# Nanobody mutations against an SCP2 domain-containing protein

The target is an SCP2 domain-containing protein from unclassified Nitrospirota.

Target sequence: MRIAPGSIHNLIFRFILNKTINKNQEVCKRLKEIKGKAFLLEADDIKRSYCFYVDDGSVKVDFDRKRRPDVIMQGDFDTFLRLFLHKEDADSLFFSRRLVIKGDIKTSVFFKNLLEHL

Starting nanobody, numbered sequentially along the chain: EVQLVESGGGLVQPGGSLRLSCAASGRTDGIYLLGWFRQAPGKGRELVASIDVPGDSTYYPDSVEGRFTISRDNAKRMVYLQMNSLRAEDTAVYYCAALAEGPDGDTKTYWGQGTQVTVSS

Backbone model:
């Protein structure tokens, strides 16, 4: 698993975040409500993890992994793809525990609601 | 632990309406998401409505959008599903679900036992 700065997985992750979340003006306005929150996504099936944090009105990849995560989400890689690409409703993923959430659950629910409006 | 009990199912004609109720009990102060699922014979369980608890934001899939309405009464610990313009394909067992904070900070999902809705001419 590669977590070093500049890894291609993190660059692809940044591209996805930019094309989905950061492109959407309404979502970006709502992101200000959780400014400073950090997320760790653990894709256990491929043994990789991805970190991002909420800046002022956007999300940014945490290449250096220096931020302590407020929210940890665990699931298979395909589940995260379905979540971010809006291929399956987030509530079904949460209720079925295909996504398991640890930490700041309120922030997690807030964020998944933003994804449902992409 | 959260307990959920559904009621209000029954037989209804196409085009008719039905209101399902779900009574929540136990440790309900940690609930963050409430929803209704349905399961038709031989099919998987599918989400038909959800509502977040803090903000009352709702979600509906296209198959029920404009026909179903989820609501809640926090004081009575109730969640409701108003189903209008019912069709034969809405026939299913309907389940109430709650997503809540578990003892270790993980989410846990609690399910009711289900209530049958049958739409038949």
């Amino acid at each position: 698993m590669r977590i070093a700065p500049g890894s291609i997985h993190n660059l692809i992750f940044r591209f996805i975040l930019n094309k989905t979340i950061n492109k959407n003006q309404e979502v970006c306005k709502r992101l200000k409500e959780i400014k400073g929150k950090a997320f760790l996504l653990e894709a256990d099936d491929i043994k990789r993890s991805y970190c991002f944090y909420v800046d002022d009105g956007s999300v940014k990849v945490d290449f250096d992994r220096k931020r302590r995560p407020d929210v940890i989400m665990q699931g298979d890689f395909d589940t995260f793809l379905r979540l971010f690409l809006h291929k399956e409703d987030a509530d079904s993923l949460f209720f079925s525990r295909r996504l398991v959430i640890k930490g700041d659950i309120k922030t997690s629910v807030f964020f998944k609601n933003l994804l449902e409006h992409l | 632990e959260v307990q959920l009990v559904e009621s209000g199912g029954g037989l209804v004609q196409p085009g008719g309406s039905l209101r399902l109720s779900c009574a929540a009990s136990g440790r309900t102060d940690g609930i963050y998401l409430l929803g209704w699922f349905r399961q038709a014979p031989g099919k998987g369980r599918e989400l038909v409505a959800s509502i977040d608890v803090p903000g009352d934001s709702t979600y509906y899939p296209d198959s029920v959008e404009g026909r179903f309405t989820i609501s809640r009464d926090n004081a009575k610990r109730m969640v409701y599903l108003q189903m209008n313009s019912l069709r034969a394909e809405d026939t299913a067992v309907y389940y109430c679900a709650a997503l809540a904070e578990g003892p270790d900070g993980d989410t846990k999902t609690y399910w009711g036992q289900g209530t049958q809705v049958t739409v038949s001419s």

All structures here are predicted, and the binding outcomes are computed from them rather than measured.

## Contacts across the three loops

Trial 1. Binder S57, in CDR2, grazes target N113. Is S57T predicted to improve on the parent sequence, meaning the best design so far?

Result: No, they are roughly equal, and the parent stays. T57 also only grazes N113, although binder D52 gains a salt bridge to target K112.

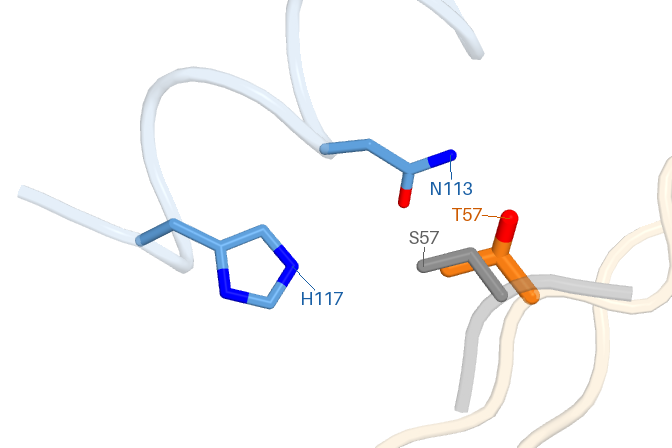
S57T near target N113 and H117, with the old side chain gray, the new one orange and target residues blue. Here and below, any dashes link polar atoms that lie close in one sampled model; the discussion ignores those that don't recur across predictions.

Trial 2. Binder L33 (CDR1) rests against target D91, F95 and K112, S50 (CDR2) hydrogen-bonds to D91, and E101 (CDR3) touches I105. Is predicted binding preserved, improved or reduced by L33F/S50D/E101D?

Result: Greatly reduced, with no reliable binding mode. Aspartate at 50 may repel target D91, but the three effects cannot be separated.

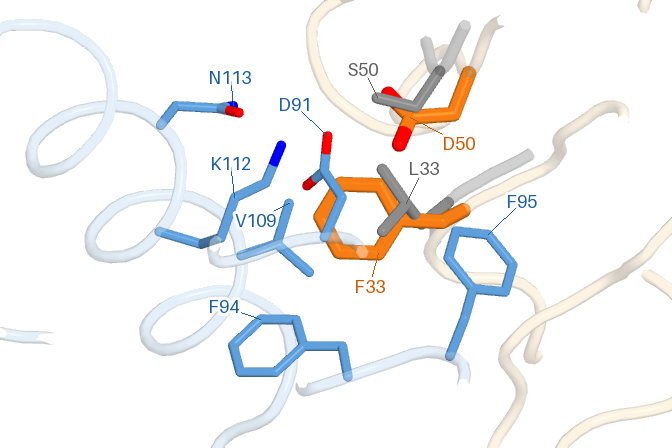
L33F/S50D with target D91, F95 and K112.

Trial 3. Binder Y32, in CDR1, lies against target I105 and K106. Does Y32K cost any predicted binding?

Result: Yes, a great deal, and the model cannot place the binder with confidence. Lysine probably covers I105 poorly and brings like charge near K106.

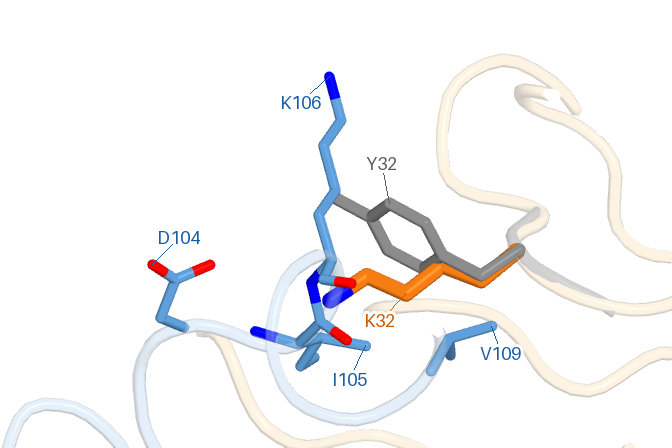
Y32K overlaid on the parent's pose, near target I105 and K106.

Trial 4. Binder Y59 (CDR2) contacts target D89, while in CDR3, A97 meets F95 and K108 brushes R97. Is Y59R/A97Y/K108D predicted to be affinity-enhancing, affinity-reducing or neutral?

Result: Strongly affinity-reducing, with no dependable pose. Tyrosine may not fit where alanine meets F95, though none of these mutations is tested alone.

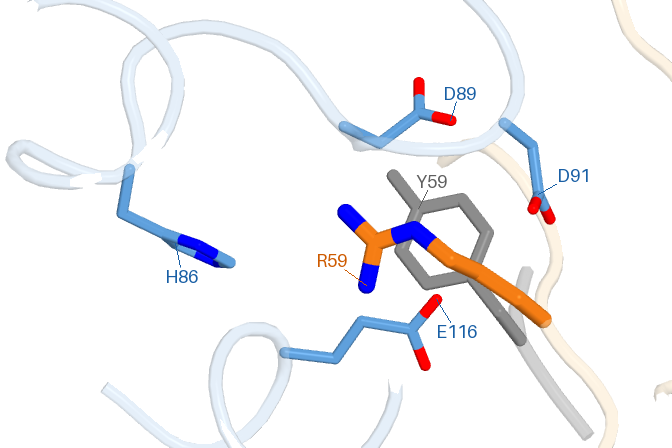
Y59R with target D89, D91 and E116.

## Around target I105 and D91

Trial 5. Y32F removes the hydroxyl from the binder ring beside target I105 and K106. Is it a predicted improvement on the parent sequence?

Result: Yes, and Y32F is carried forward. F32 contacts target I105 and V109, suggesting that a fully nonpolar ring suits this patch. Binder D52 gains a salt bridge to K112 but nears the like-charged D91, and binder T107 loses its I105 contact and backbone pairing with I101.

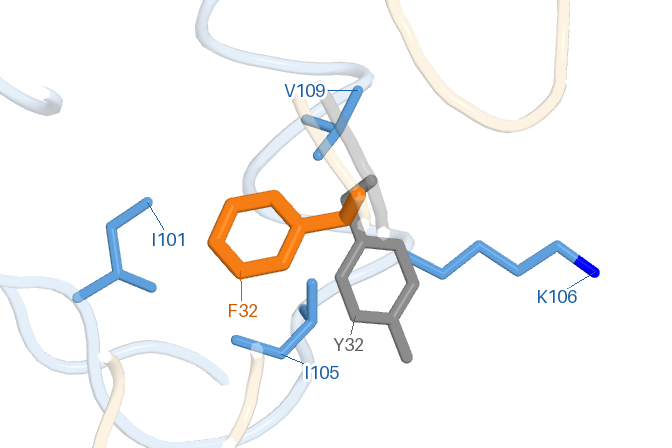
Y32F with target I105, K106 and V109.

Trial 6. Binder S50 sits against target D91 and hydrogen-bonds to it. Does S50N preserve, improve or reduce predicted binding?

Result: It reduces it sharply, leaving the pose uncertain. Asparagine can also donate hydrogen bonds, so its extra size or different geometry may be the problem.

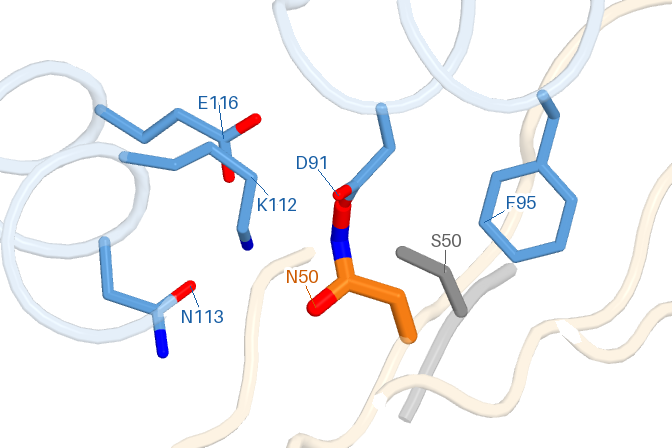
S50N with target D91, F95 and K112.

Trial 7. Binder S57 skims target N113, L99 (CDR3) leans on F94 and F95, and T107 (CDR3) hydrogen-bonds to R97. Does S57G/L99R/T107P carry a predicted binding cost?

Result: Yes, a large one, and no credible complex emerges. Arginine puts charge against aromatic rings and proline constrains the backbone, but blame cannot be assigned.

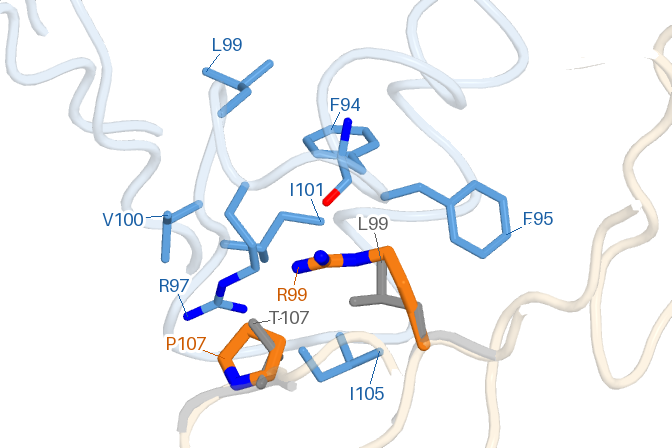
L99R/T107P overlaid on the parent's pose, near target F94, F95 and R97.

Trial 8. Binder L33 contacts target D91, F95 and K112. Would L33H be expected to enhance affinity, reduce it or be neutral?

Result: It is strongly affinity-reducing in the model. H33 keeps those neighbors and adds a hydrogen bond to D91, while binder framework L47 loses F95. Other gains, including a bond from binder Y59 to D89, do not compensate. Leucine's nonpolar fit probably matters more than added hydrogen bonds.

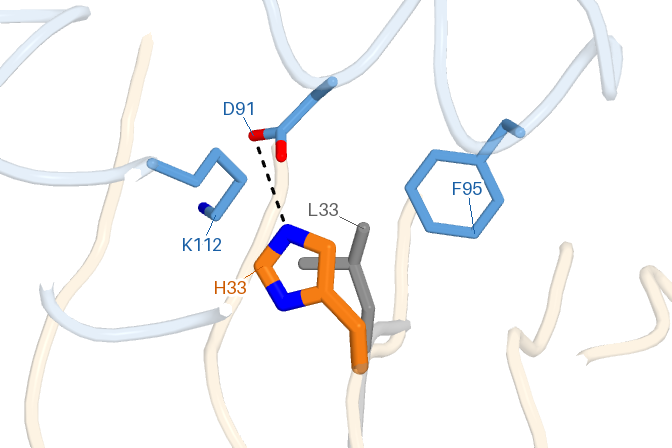
L33H with target D91, F95 and K112.

Trial 9. Binder L33 and S50 both meet target D91, L33 also touches F95 and K112, and S57 grazes N113. Is L33D/S50K/S57R predicted to beat the parent sequence?

Result: No, it is a long step backward, with no trustworthy pose. Although the new charges might seem to complement K112 and D91, burying them near F95 could be costly. Their individual effects are unknown.

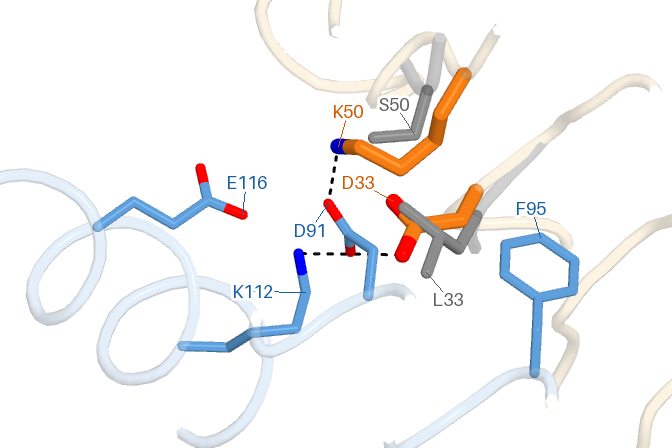
L33D/S50K with target D91, F95 and K112.

Trial 10. Binder S50 offers its hydroxyl to target D91. Following S50Y, is predicted binding preserved, improved or reduced?

Result: Heavily reduced, and the binder's placement is unreliable. Tyrosine keeps a hydroxyl but holds it much farther out. Together with S50N, this suggests room for only a small residue.

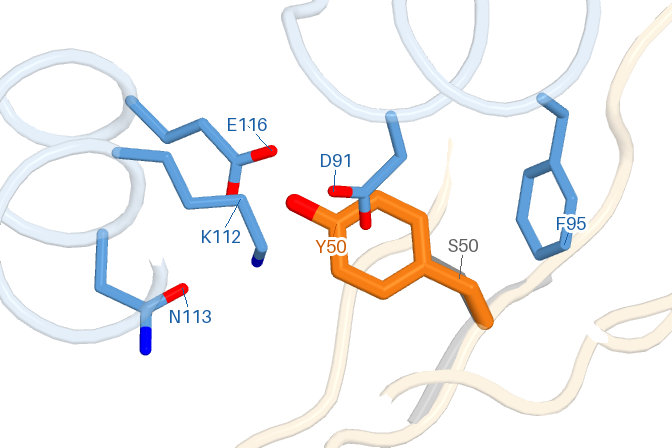
S50Y overlaid on the parent's pose, near target D91, F95 and K112.

## CDR3 and target F94, F95 and R97

Trial 11. Binder K108 makes only glancing contact with target R97. Does K108Q cost anything in predicted binding?

Result: No, binding holds about level, and the parent is kept. Q108 is equally peripheral, so the charge seems to matter little. Binder D52 loses a contact with target V109.

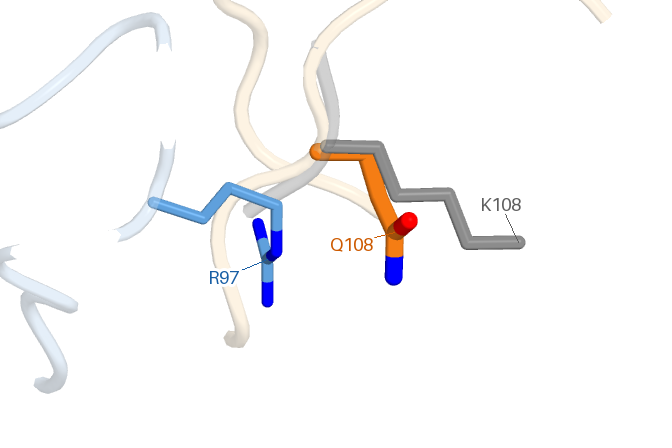
K108Q beside target R97.

Trial 12. Binder L99 rests on target F94 and F95. Is L99H classed as affinity-enhancing, affinity-reducing or neutral in the predictions?

Result: Affinity-reducing. H99 still touches both rings, and binder L33 trades K112 for F94. Histidine's polarity likely suits this hydrophobic surface less well.

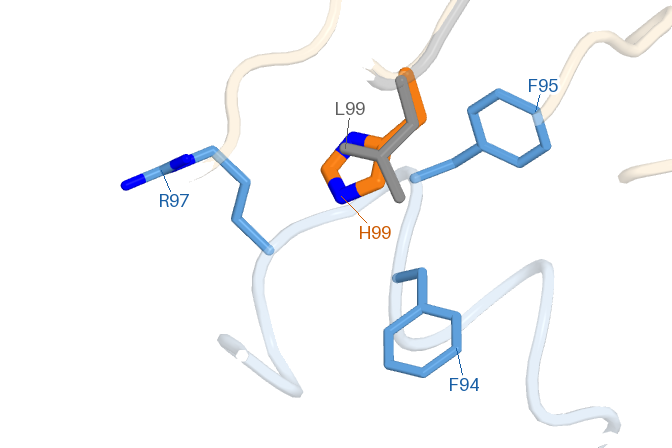
L99H with target F94, F95 and R97.

Trial 13. L99W changes the same binder leucine beside target F94 and F95. Is it predicted to improve on the parent sequence?

Result: Yes, and L99W joins Y32F in the parent. W99 keeps both rings, reaches target I101, I105 and V109, and hydrogen-bonds to the F94 backbone. Binder T107 regains I105 and its backbone pairing with I101, and F32 exchanges V109 for K106. The broad indole appears to fill space that leucine leaves open.

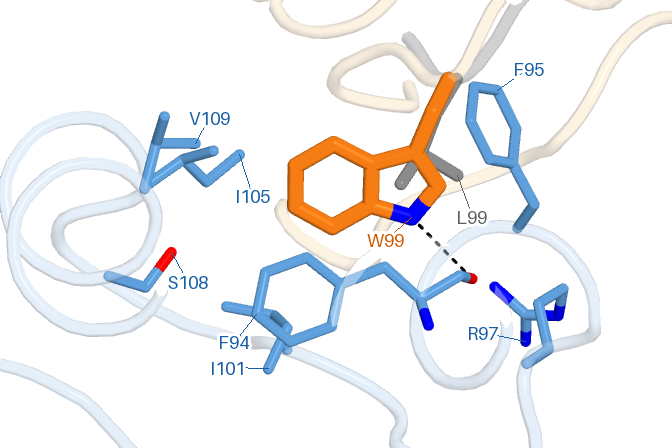
L99W with target F94, F95, I101, I105 and V109.

Trial 14. Binder G55 (CDR2) has no steady target contact, W99 spans the patch around F94, and T107 bonds with R97 and I101. Does G55D/W99V/T107Q preserve, improve or reduce predicted binding?

Result: It reduces it greatly. V99 retains only target F95, D55 grazes N113, and Q107 bonds to the backbone of target L99 and I101. Binder F32 loses K106 and L33 loses K112. Shrinking W99 is a plausible cause, but it is not isolated.

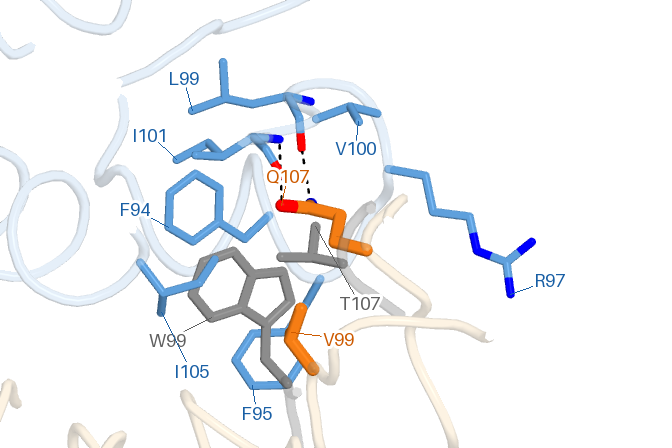
W99V/T107Q with target F94, F95, I101 and I105.

## CDR1 and the interface rim

Trial 15. Binder L33 now nestles against target F94, F95 and K112. Is there a predicted binding cost to L33S?

Result: Yes, a steep one. S33 touches only F95, while binder F32 loses K106, L47 loses F95 and W99 loses its hydrogen bond to F94. Leucine's nonpolar bulk seems to support the surrounding interface.

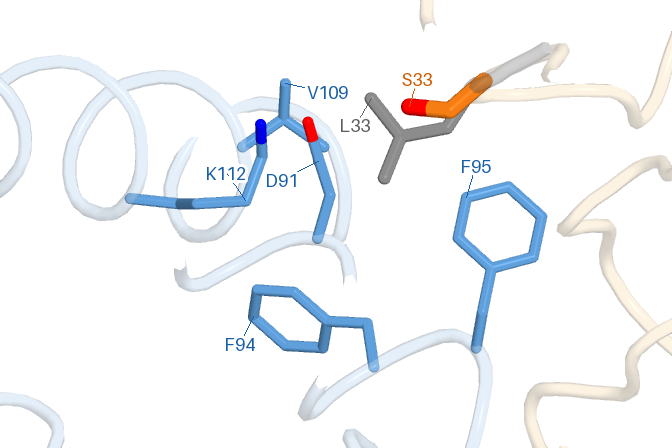
L33S with target F94, F95 and K112.

Trial 16. Binder L34, in CDR1, hardly reaches target F95. Should L34I be expected to enhance affinity, reduce it or be neutral?

Result: Neutral, so the parent stands. I34 remains marginal to F95, as might be expected of a conservative swap with so little contact.

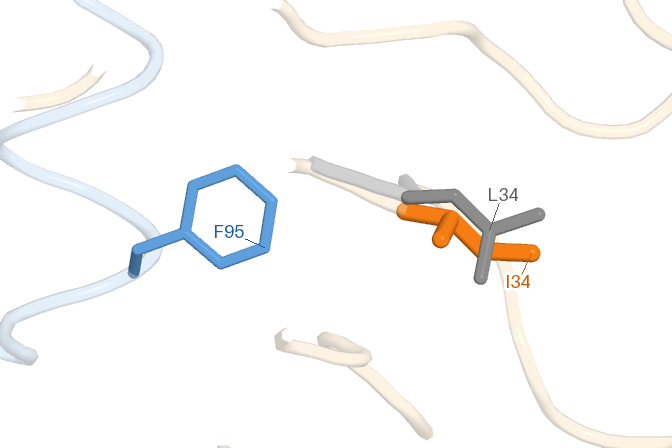
L34I near target F95.

Trial 17. Binder T107 makes backbone hydrogen bonds with target R97 and I101 and lies against I101 and I105. Is T107Q alone a predicted improvement on the parent sequence?

Result: No, a step backward. Q107 keeps only the R97 bond. Binder W99 loses V109 and its F94 hydrogen bond, and E101 loses I105, although Y59 gains E116. In this background, threonine may hold CDR3 closer to the target.

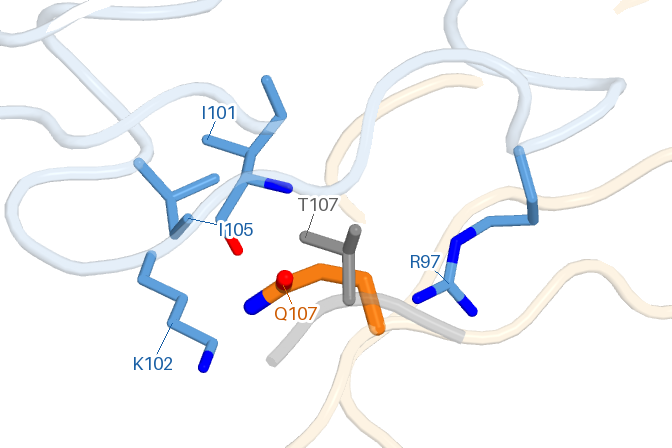
T107Q with target R97, I101 and I105.

Trial 18. Binder K108 lightly brushes target R97. Is predicted binding preserved, improved or reduced after K108E?

Result: Preserved, and the parent is unchanged. E108 forms no salt bridge and still only brushes R97, probably too loosely for the opposite charge to help.

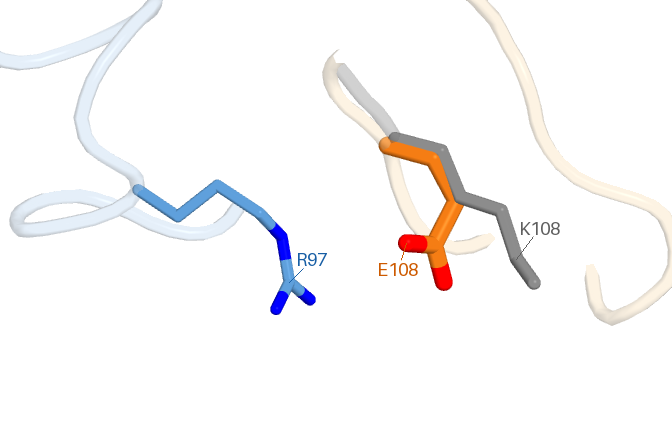
K108E beside target R97.

Trial 19. Binder D52 (CDR2) touches target V109 and hydrogen-bonds to N113, S57 grazes N113, and T107 engages R97, I101 and I105. Does D52S/S57T/T107Q cost any predicted binding?

Result: No, it gains, and all three mutations are kept. S52 retains the N113 bond, T57 settles against N113, and Q107 holds R97 and I105 but not I101. Binder L47 trades F95 for D89 and Y59 gains E116, while W99 loses V109 and E101 loses I105.

Removing a negative charge near target D91 may help, but D52S is never tested alone. Since S57T is neutral in the starting design and T107Q alone is unfavorable, the gain can be credited only to the combination.

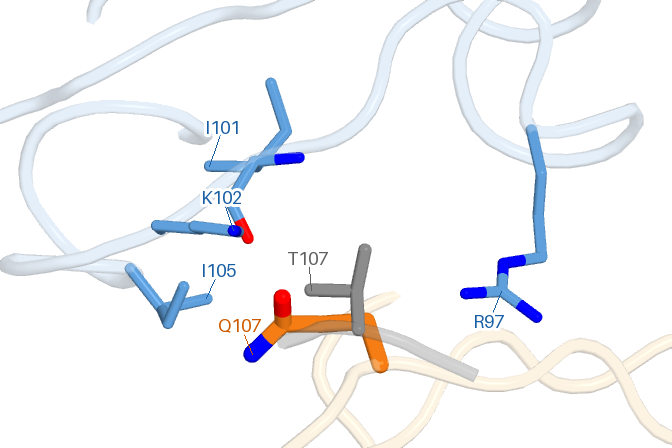
T107Q, one of this trial's mutations, with target R97, I101 and I105.

## What the target wants

The best design overall carries Y32F/D52S/S57T/L99W/T107Q. It has a confidently modelled interface and is predicted to bind far better than the start.

Final sequence: EVQLVESGGGLVQPGGSLRLSCAASGRTDGIFLLGWFRQAPGKGRELVASISVPGDTTYYPDSVEGRFTISRDNAKRMVYLQMNSLRAEDTAVYYCAAWAEGPDGDQKTYWGQGTQVTVSS

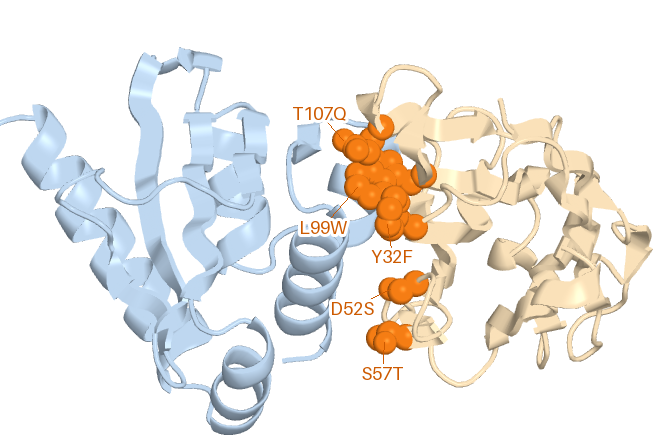
The final complex, with the target pale blue, the binder pale orange and side chains that differ from the start as orange spheres.

The predictions favor nonpolar coverage of target F94, F95 and I105. At binder position 99 they prefer tryptophan, which is broad and can also bond to the F94 backbone. They favor leucine at 33 and phenylalanine at 32. Binder F37, A97 and T109 complete the surround of F95, with T109 bonding to its backbone.

On the polar side, they favor a small serine at binder 50 facing target D91. The best design also pairs binder Y59 with D89 and E116, S52 and T57 with N113, and the backbone at 107 with R97. Glutamine at 107 is favored only alongside D52S/S57T. Binder 34 and 108 tolerate the single mutations tried but offer no predicted gain.

The predictions argue against lysine at binder 32, histidine or serine at 33, larger residues at 50, and histidine at 99. An added hydrogen bond or a seemingly complementary charge is not enough if it compromises the fit around target F95.